The starting design is an 81-residue helical minibinder that rests its second and third helices against an integrase zinc-binding domain-containing protein from Phytophthora cactorum.

Target: MAYRNDESLASLVRFLTAGKEAKSEWLSPRQRSRLHRYEWQDGLLYYRVEPHEPLRVVVPNDEDLKFDILQEAHDAPSSGHLGREKTFLSVSQAFWWTHMYKWVTLYVKTCETCQR

Starting design: MRPTEREVRRALRRHRRIFLRRMRRARTRRARFRVLWRRIEAIEDELGIDLTEDEVEELFDGPFPDVDRLVEIYRAARRRQ

The predicted pose of the binder on its target:
């Protein structure tokens, strides 16, 4: 399971996939209060920031995958090495993970081309 | 449980030492990014603080801070809690 390396996400996936066998004690109170933000579709976990906004793919706890996503959003020829804010907006249109803004900040900081 | 000032300084000195050693060996952008991110996570987790994006950026804007500056950053982050 792609989400097994994060106990919090793994618990959510277990709950969402259990159907009528799902038990509320599998989730913490915080997880239960946020449950309405998550959906499970076709093997992927999705997150909604606002009730009417498009769903975003929850990225598994995989540093290389997150790095690859940032690299495509920032370094690709069509992307043009945008600043921190525009890179964040680009990634956040389709993806979600905890501390994503901090990740983008750090990624842009390590870009030598952008530092010139 | 909240660490003492002595424990904080000792932890920050250790994290600084680990960071400098690993950054010296990091030859790709991906490797350098991994060293940076893992040190941020380790510091936040061990010391129970949440660094702002500006503080994270400061840590890597030029030479990595000495222990005295790291303690100042810790105190600012602790005060926000």
């Amino acid at each position: 399971m792609a989400y097994r390396n994060d106990e919090s996400l793994a618990s959510l996936v277990r709950f969402l996939t259990a159907g009528k066998e799902a038990k509320s004690e599998w989730l913490s109170p915080r997880q239960r209060s946020r449950l309405h933000r998550y959906e499970w579709q076709d093997g992927l976990l999705y997150y909604r920031v606002e009730p009417h906004e498009p769903l975003r793919v929850v990225v598994p706890n995989d540093e290389d995958l997150k790095f690859d996503i940032l690299q495509e959003a920032h370094d690709a020829p069509s992307s043009g090495h945008l600043g921190r804010e525009k890179t964040f907006l680009s990634v956040s249109q389709a993806f979600w993970w905890t501390h994503m803004y901090k990740w983008v900040t750090l990624y842009v900081k390590t870009c030598e081309t952008c530092q010139r | 449980m909240r660490p003492t000032e002595r424990e904080v300084r000792r932890a920050l000195r250790r994290h600084r030492r680990i960071f400098l050693r690993r950054m010296r060996r990091a030859r790709t952008r991906r490797a350098r990014f991994r060293v940076l991110w893992r040190r941020i996570e380790a510091i936040e987790d061990e010391l129970g603080i949440d660094l702002t994006e500006d503080e994270v950026e400061e840590l890597f804007d030029g030479p990595f801070p000495d222990v005295d500056r790291l303690v100042e950053i810790y105190r600012a982050a602790r005060r926000r809690q």

Binder helix 2 covers a hydrophobic patch formed by target Phe67, Trp103, Leu106 and Tyr107, while its arginines pair with nearby acids. Helix 3 and its flanking loops present acids to target Arg84, Lys102 and Lys109. All structures and effects on binding here are computed predictions, not laboratory measurements.

Trial 1, p.Pro3Phe/p.Ile73Val, changes a loop residue and a helix 4 residue, neither in steady contact with the target. Predicted affinity improves, and both edits are kept. The new residues make no lasting contact either. Binder Arg30 gains a hydrogen bond to the backbone of target Asp64, but its link to these edits is unclear.

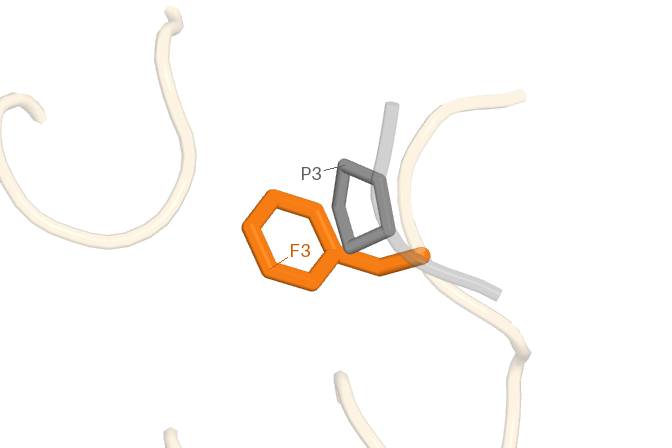
The p.Pro3Phe site, with no target residue near enough to draw; close-ups show old side chains gray, new ones orange and target residues blue. Here and below, any dashes link polar atoms that lie close in one sampled model; the text follows the consensus of the predictions, so the two can differ.

Trial 2 makes p.Phe33Tyr/p.Phe60Asp. Binder Phe33 spans the hydrophobic patch, and Phe60 touches target Leu106. The pair leaves a weaker predicted binder than the best design so far. Tyr33 keeps the packing and hydrogen-bonds to the backbone of target Trp103, while Asp60 loses contact. Burying a hydroxyl or giving up a hydrophobic contact could be responsible.

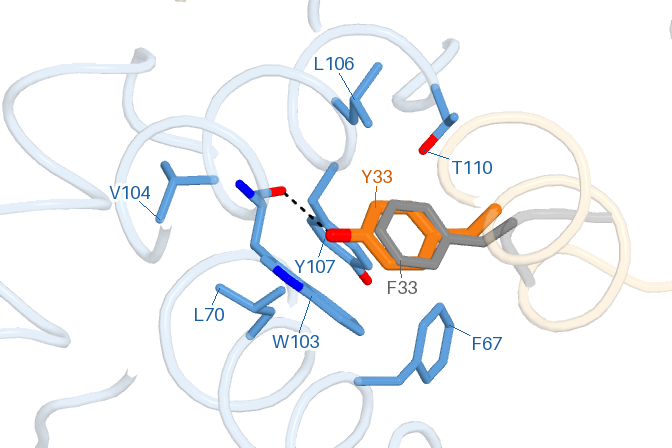
Edit p.Phe33Tyr among target Phe67, Trp103, Leu106 and Tyr107.

Trial 3 is p.Leu51Trp/p.Glu53Leu. The backbone of binder Leu51 hydrogen-bonds to target Lys102, and binder Glu53 lies against target Tyr101, Lys102 and Thr105. Under this variant, interaction is expected to be strongly disfavoured. The backbone bond survives, but Leu53 misses Thr105, and binder Asp54 loses a salt bridge to target Arg84. Added bulk or lost charge may disturb the seating of helix 3.

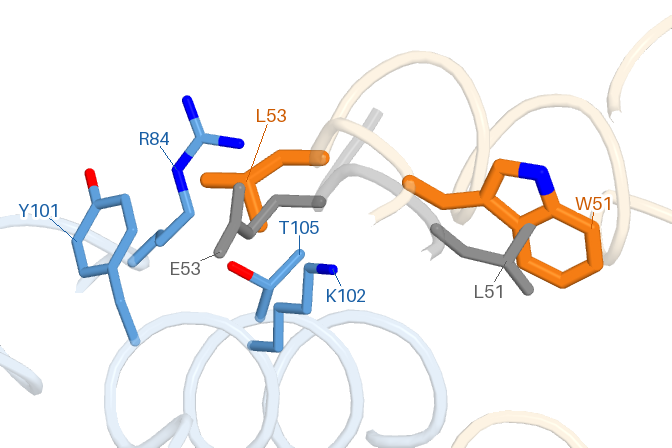
Edits p.Leu51Trp/p.Glu53Leu near target Arg84, Tyr101, Lys102 and Thr105.

Trial 4, p.Glu53Gln/p.Asp61Glu, changes the same glutamate and an aspartate paired with target Lys109. Modelled affinity is severely compromised. Gln53 loses target Thr105, and Glu61 holds Lys109 by a backbone hydrogen bond in place of the salt bridge. Either conservative edit may weaken attraction to this basic surface.

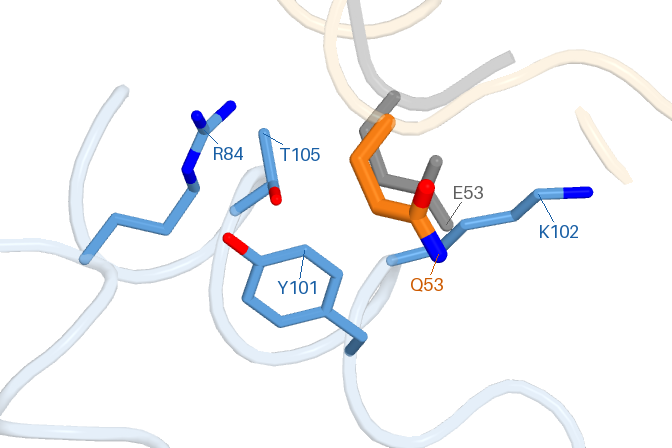
Edit p.Glu53Gln beside target Tyr101, Lys102 and Thr105.

Trial 5, p.Glu44Trp, replaces a helix 2 acid that forms a salt bridge with target Lys102. It leaves a much weaker predicted binder. Trp44 rests on target His99 instead, and binder Glu57 slips off target Thr105. The aromatic contact apparently cannot repay the lost charge pair.

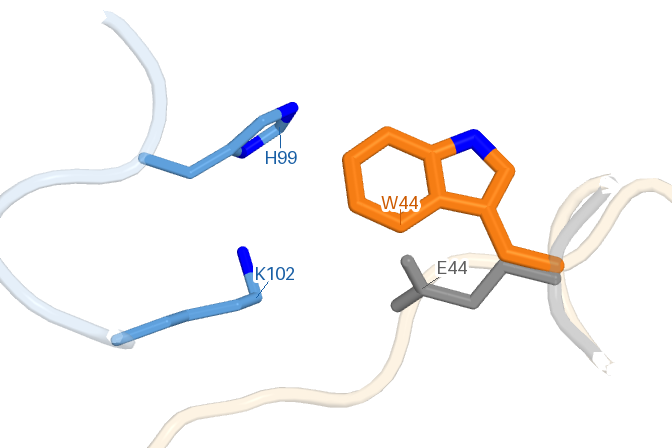
Edit p.Glu44Trp with target His99 and Lys102.

Trial 6, p.Val56Leu, enlarges a helix 3 residue nestled against target Lys102 and Leu106. Interaction is predicted to be disfavoured. Leu56 keeps these partners and binder Phe60 gains target Lys109, so the contacts do not explain the decline.

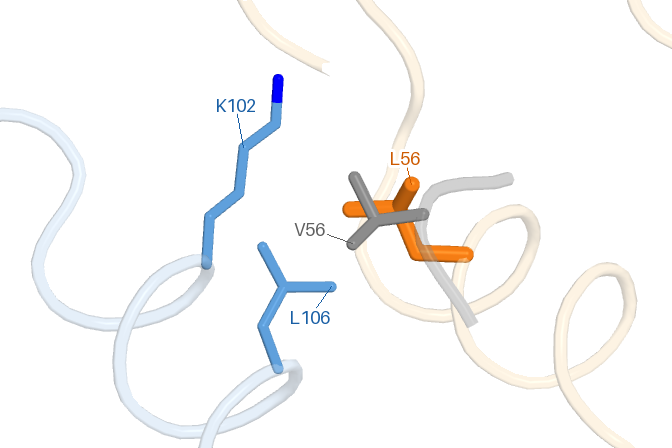
Edit p.Val56Leu against target Lys102 and Leu106.

Trial 7 makes p.Arg34Leu/p.Leu36Gln on helix 2, where the arginine pairs with target Glu63 and Asp64 and the leucine touches target Leu106. Computed affinity improves, and both edits are carried forward. Leu34 packs against target Glu63 and Trp103, while Gln36 still meets Leu106. Wider hydrophobic coverage may outweigh the salt bridges, although neither edit is tested alone.

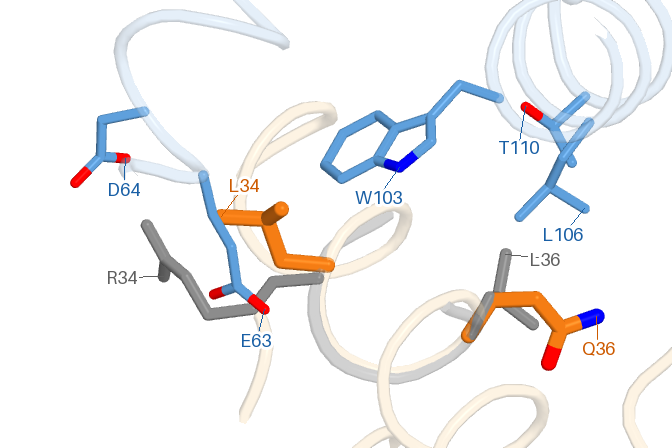
Edits p.Arg34Leu/p.Leu36Gln with target Glu63, Asp64, Trp103 and Leu106.

Trial 8 is p.Glu53Tyr/p.Asp61Glu. The glutamate now touches target Tyr101 and Thr105, and the aspartate pairs with target Lys109. The result is a weaker predicted binder. Glu61 retains the salt bridge, but Tyr53 trades Thr105 for target Lys102, and binder Val56 leaves target Leu106, suggesting a shift in helix 3.

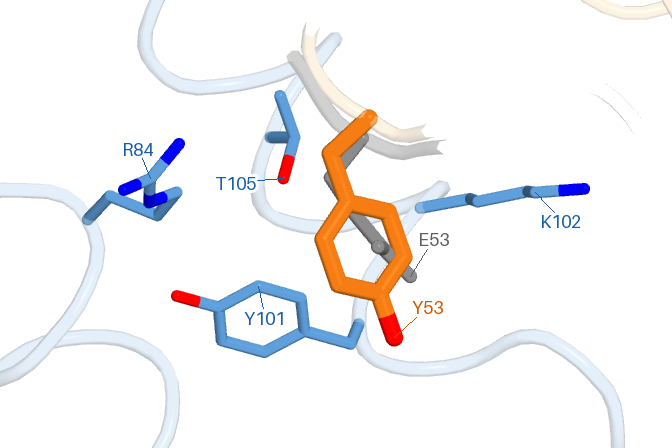
Edit p.Glu53Tyr near target Tyr101, Lys102 and Thr105.

Trial 9, p.Phe60Tyr, adds a hydroxyl to a loop residue that now only grazes target Leu106. Modelled interaction is essentially unaffected, and the edit is not kept. Tyr60 lies against target Leu106, Lys109 and Thr110, showing that broader contact need not bring a benefit.

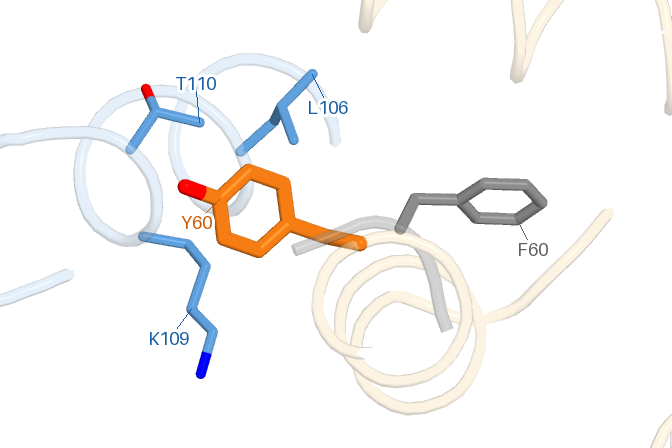
Edit p.Phe60Tyr beside target Leu106, Lys109 and Thr110.

Trial 10, p.Arg30Tyr, replaces a helix 2 arginine that pairs with target Asp64 and Asp68 and leans on target Phe67. Predicted affinity falls sharply. Tyr30 still meets Phe67 and hydrogen-bonds to Asp64, but the salt bridges vanish, and binder Leu34 and Val56 lose hydrophobic contacts. This acidic site probably needs a positive charge.

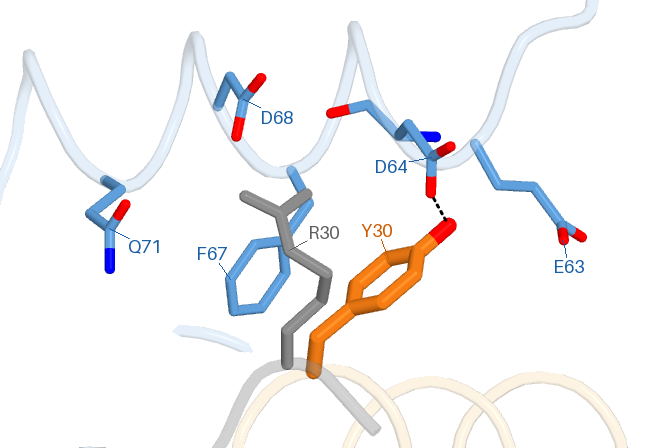
Edit p.Arg30Tyr among target Glu63, Asp64, Phe67 and Asp68.

Trial 11, p.Phe33Lys, replaces the ring lying across target Phe67, Trp103, Leu106 and Tyr107. It leaves a far weaker predicted binder. No reliable bound arrangement emerges, plausibly because burying a charge in this patch strips away its water without supplying a partner.

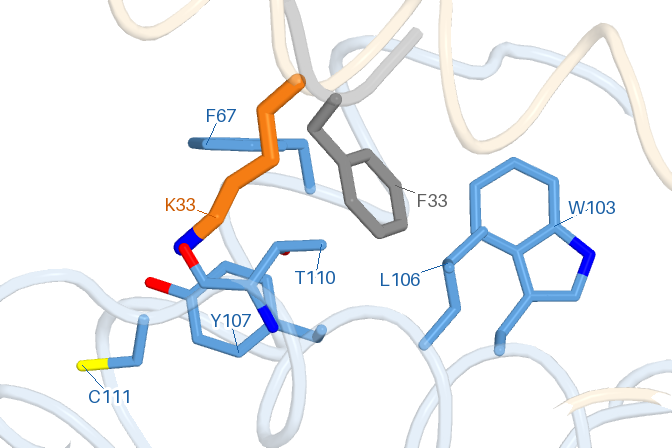
Edit p.Phe33Lys with target Phe67, Trp103, Leu106 and Tyr107.

Trial 12, p.Phe33Glu/p.Leu34Arg, changes that ring and the leucine touching target Glu63 and Trp103. Interaction is expected to be strongly disfavoured. Again the binder cannot be placed with confidence. Since the starting design accommodates Arg34, the charge at position 33 is the likelier cause.

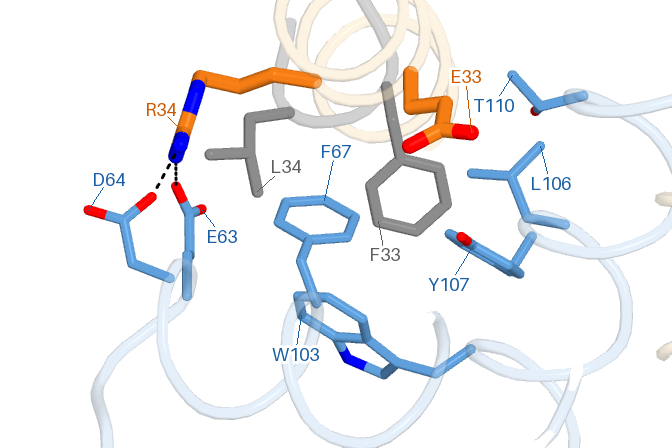
Edits p.Phe33Glu/p.Leu34Arg with target Glu63, Asp64, Phe67 and Trp103.

Trial 13 makes p.Arg29Glu/p.Glu57Arg. On helix 2, the arginine pairs with target Asp75 and hydrogen-bonds to target Tyr107; on helix 3, the glutamate pairs with target Arg84. Computed affinity is severely compromised. Glu29 merely brushes target Phe67 and Cys111, and Arg57 sits near the like charge of Arg84. Both reversals may oppose the target's charge pattern.

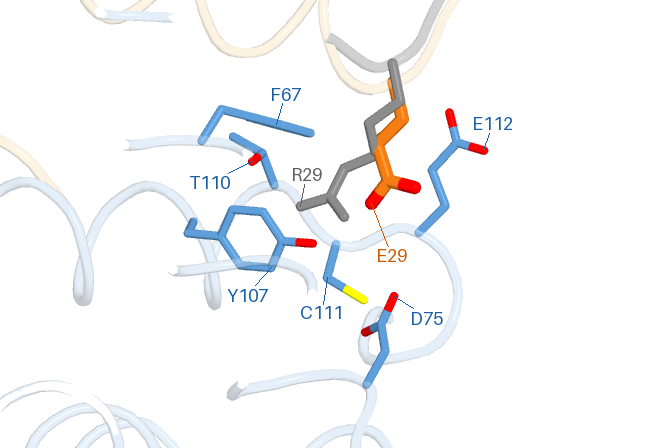
Edit p.Arg29Glu near target Phe67, Asp75, Tyr107 and Cys111.

Trial 14, p.Arg29His/p.Arg30Asn, replaces the arginines paired with target Asp75, Asp64 and Asp68. It yields a much weaker binder in the model. His29 hydrogen-bonds to target Thr110 and the Tyr107 backbone, and Asn30 touches target Phe67, but neither forms a salt bridge. Packing also thins elsewhere. Largely neutral polar groups seem poor substitutes for charge here.

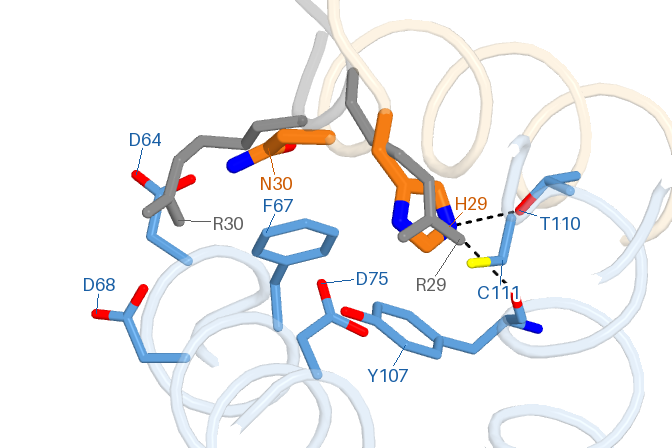
Edits p.Arg29His/p.Arg30Asn among target Asp64, Asp68, Asp75 and Tyr107.

Trial 15, p.Leu51Phe, alters the loop residue whose backbone bonds to target Lys102. Interaction is predicted to be favoured, and the edit joins the best design so far. Phe51 makes the same backbone bond, so the contacts offer no explanation; the ring might steady the binder's own loop.

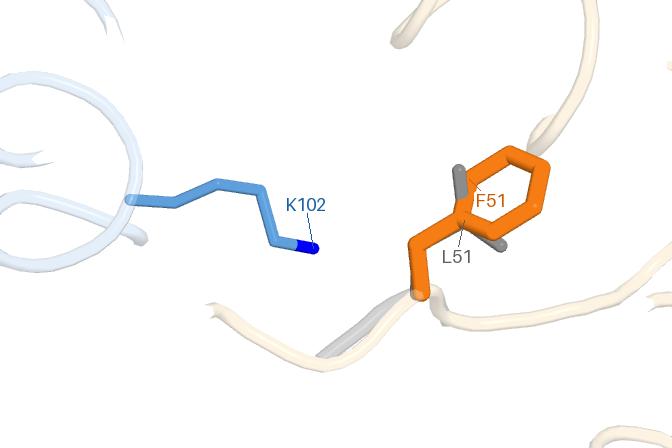
Edit p.Leu51Phe beside target Lys102.

Trial 16 is p.Glu46Asp/p.Glu57Ala. Binder Glu46 has no steady target partner, whereas Glu57 pairs with target Arg84 and touches target Thr105 and Lys109. Predicted affinity is about unaltered, and neither edit is kept. Asp46 stays off the interface and Ala57 retains only Lys109, suggesting that this salt bridge is dispensable.

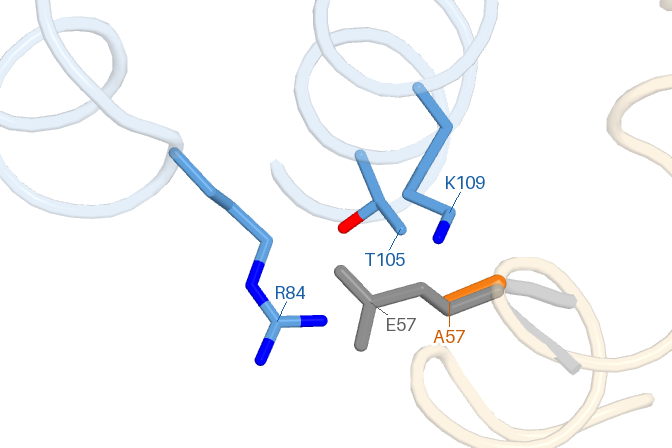
Edit p.Glu57Ala with target Arg84, Thr105 and Lys109.

Trial 17 makes p.Trp37Tyr/p.Phe51Trp. The helix 2 tryptophan spans target His99, Lys102, Trp103 and Leu106, and the phenylalanine's backbone bonds to that lysine. The pair leaves a far weaker predicted binder. Tyr37 gains a hydrogen bond to Trp103 but loses His99 and Lys102, while Trp51 keeps the backbone bond. The ring at 37 may be too small, or the one at 51 too large.

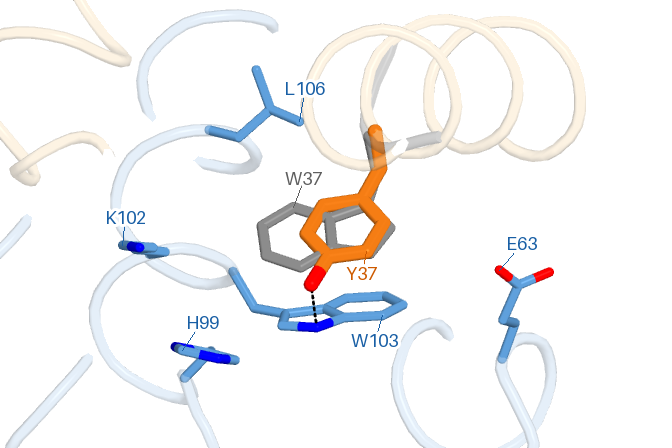
Edit p.Trp37Tyr against target His99, Lys102, Trp103 and Leu106.

Trial 18, p.Arg30Asp/p.Glu57Pro, changes the arginine paired with target Asp64 and Asp68 and the glutamate paired with target Arg84. Modelled interaction is strongly disfavoured. Asp30 faces the like charge of Asp64 and Pro57 loses contact, although binder Glu53 picks up salt bridges to target Arg84 and Lys109. Repulsion and a proline-distorted helix are both plausible causes.

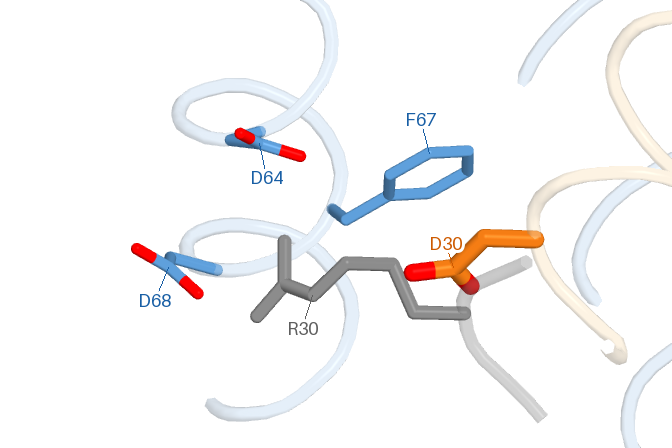
Edit p.Arg30Asp near target Asp64, Phe67 and Asp68.

Trial 19, p.Trp37Phe/p.Glu57Arg, alters the tryptophan reaching from target His99 to Leu106, together with the same glutamate. Predicted affinity is severely compromised. Phe37 keeps only target Trp103 and Leu106, and Arg57 lies against the positive target Arg84. Reduced coverage and repulsion may each contribute.

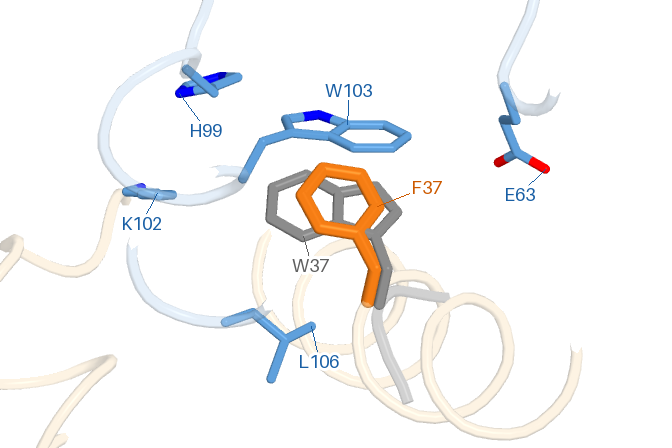
Edit p.Trp37Phe with target His99, Lys102, Trp103 and Leu106.

The best design overall comes from trial 15 and carries p.Pro3Phe/p.Arg34Leu/p.Leu36Gln/p.Leu51Phe/p.Ile73Val. It is predicted to bind far better than the start, with a confidently modelled interface.

Final design: MRFTEREVRRALRRHRRIFLRRMRRARTRRARFLVQWRRIEAIEDELGIDFTEDEVEELFDGPFPDVDRLVEVYRAARRRQ

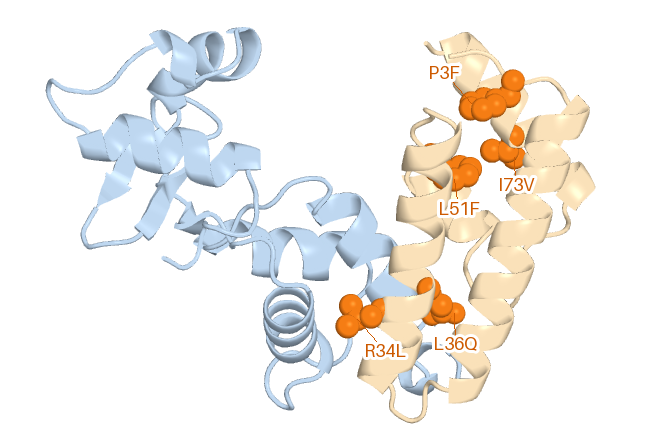
The final complex, with the target pale blue, the binder pale orange and side chains that differ from the start as orange spheres.

The predictions favour a binder with a hydrophobic centre and charge-matched edges. Binder Phe33 and Trp37 cover the patch around target Trp103 and Leu106, probably helped by binder Leu34. On one side, binder Arg29 and Arg30 meet target Asp75, Asp64 and Asp68; on the other, binder Glu44 supplies an acid for target Lys102. Within the binder, phenylalanine is preferred to leucine at 51 and valine to leucine at 56. Glu53 seems worth keeping, though it is only changed alongside other residues, while position 60 tolerates tyrosine and 57 appears to tolerate alanine. The predictions argue against a charge at 33, against losing the charges at 30 or 44 and, from paired edits only, against replacing Arg29, shrinking the ring at 37, or placing arginine or proline at 57.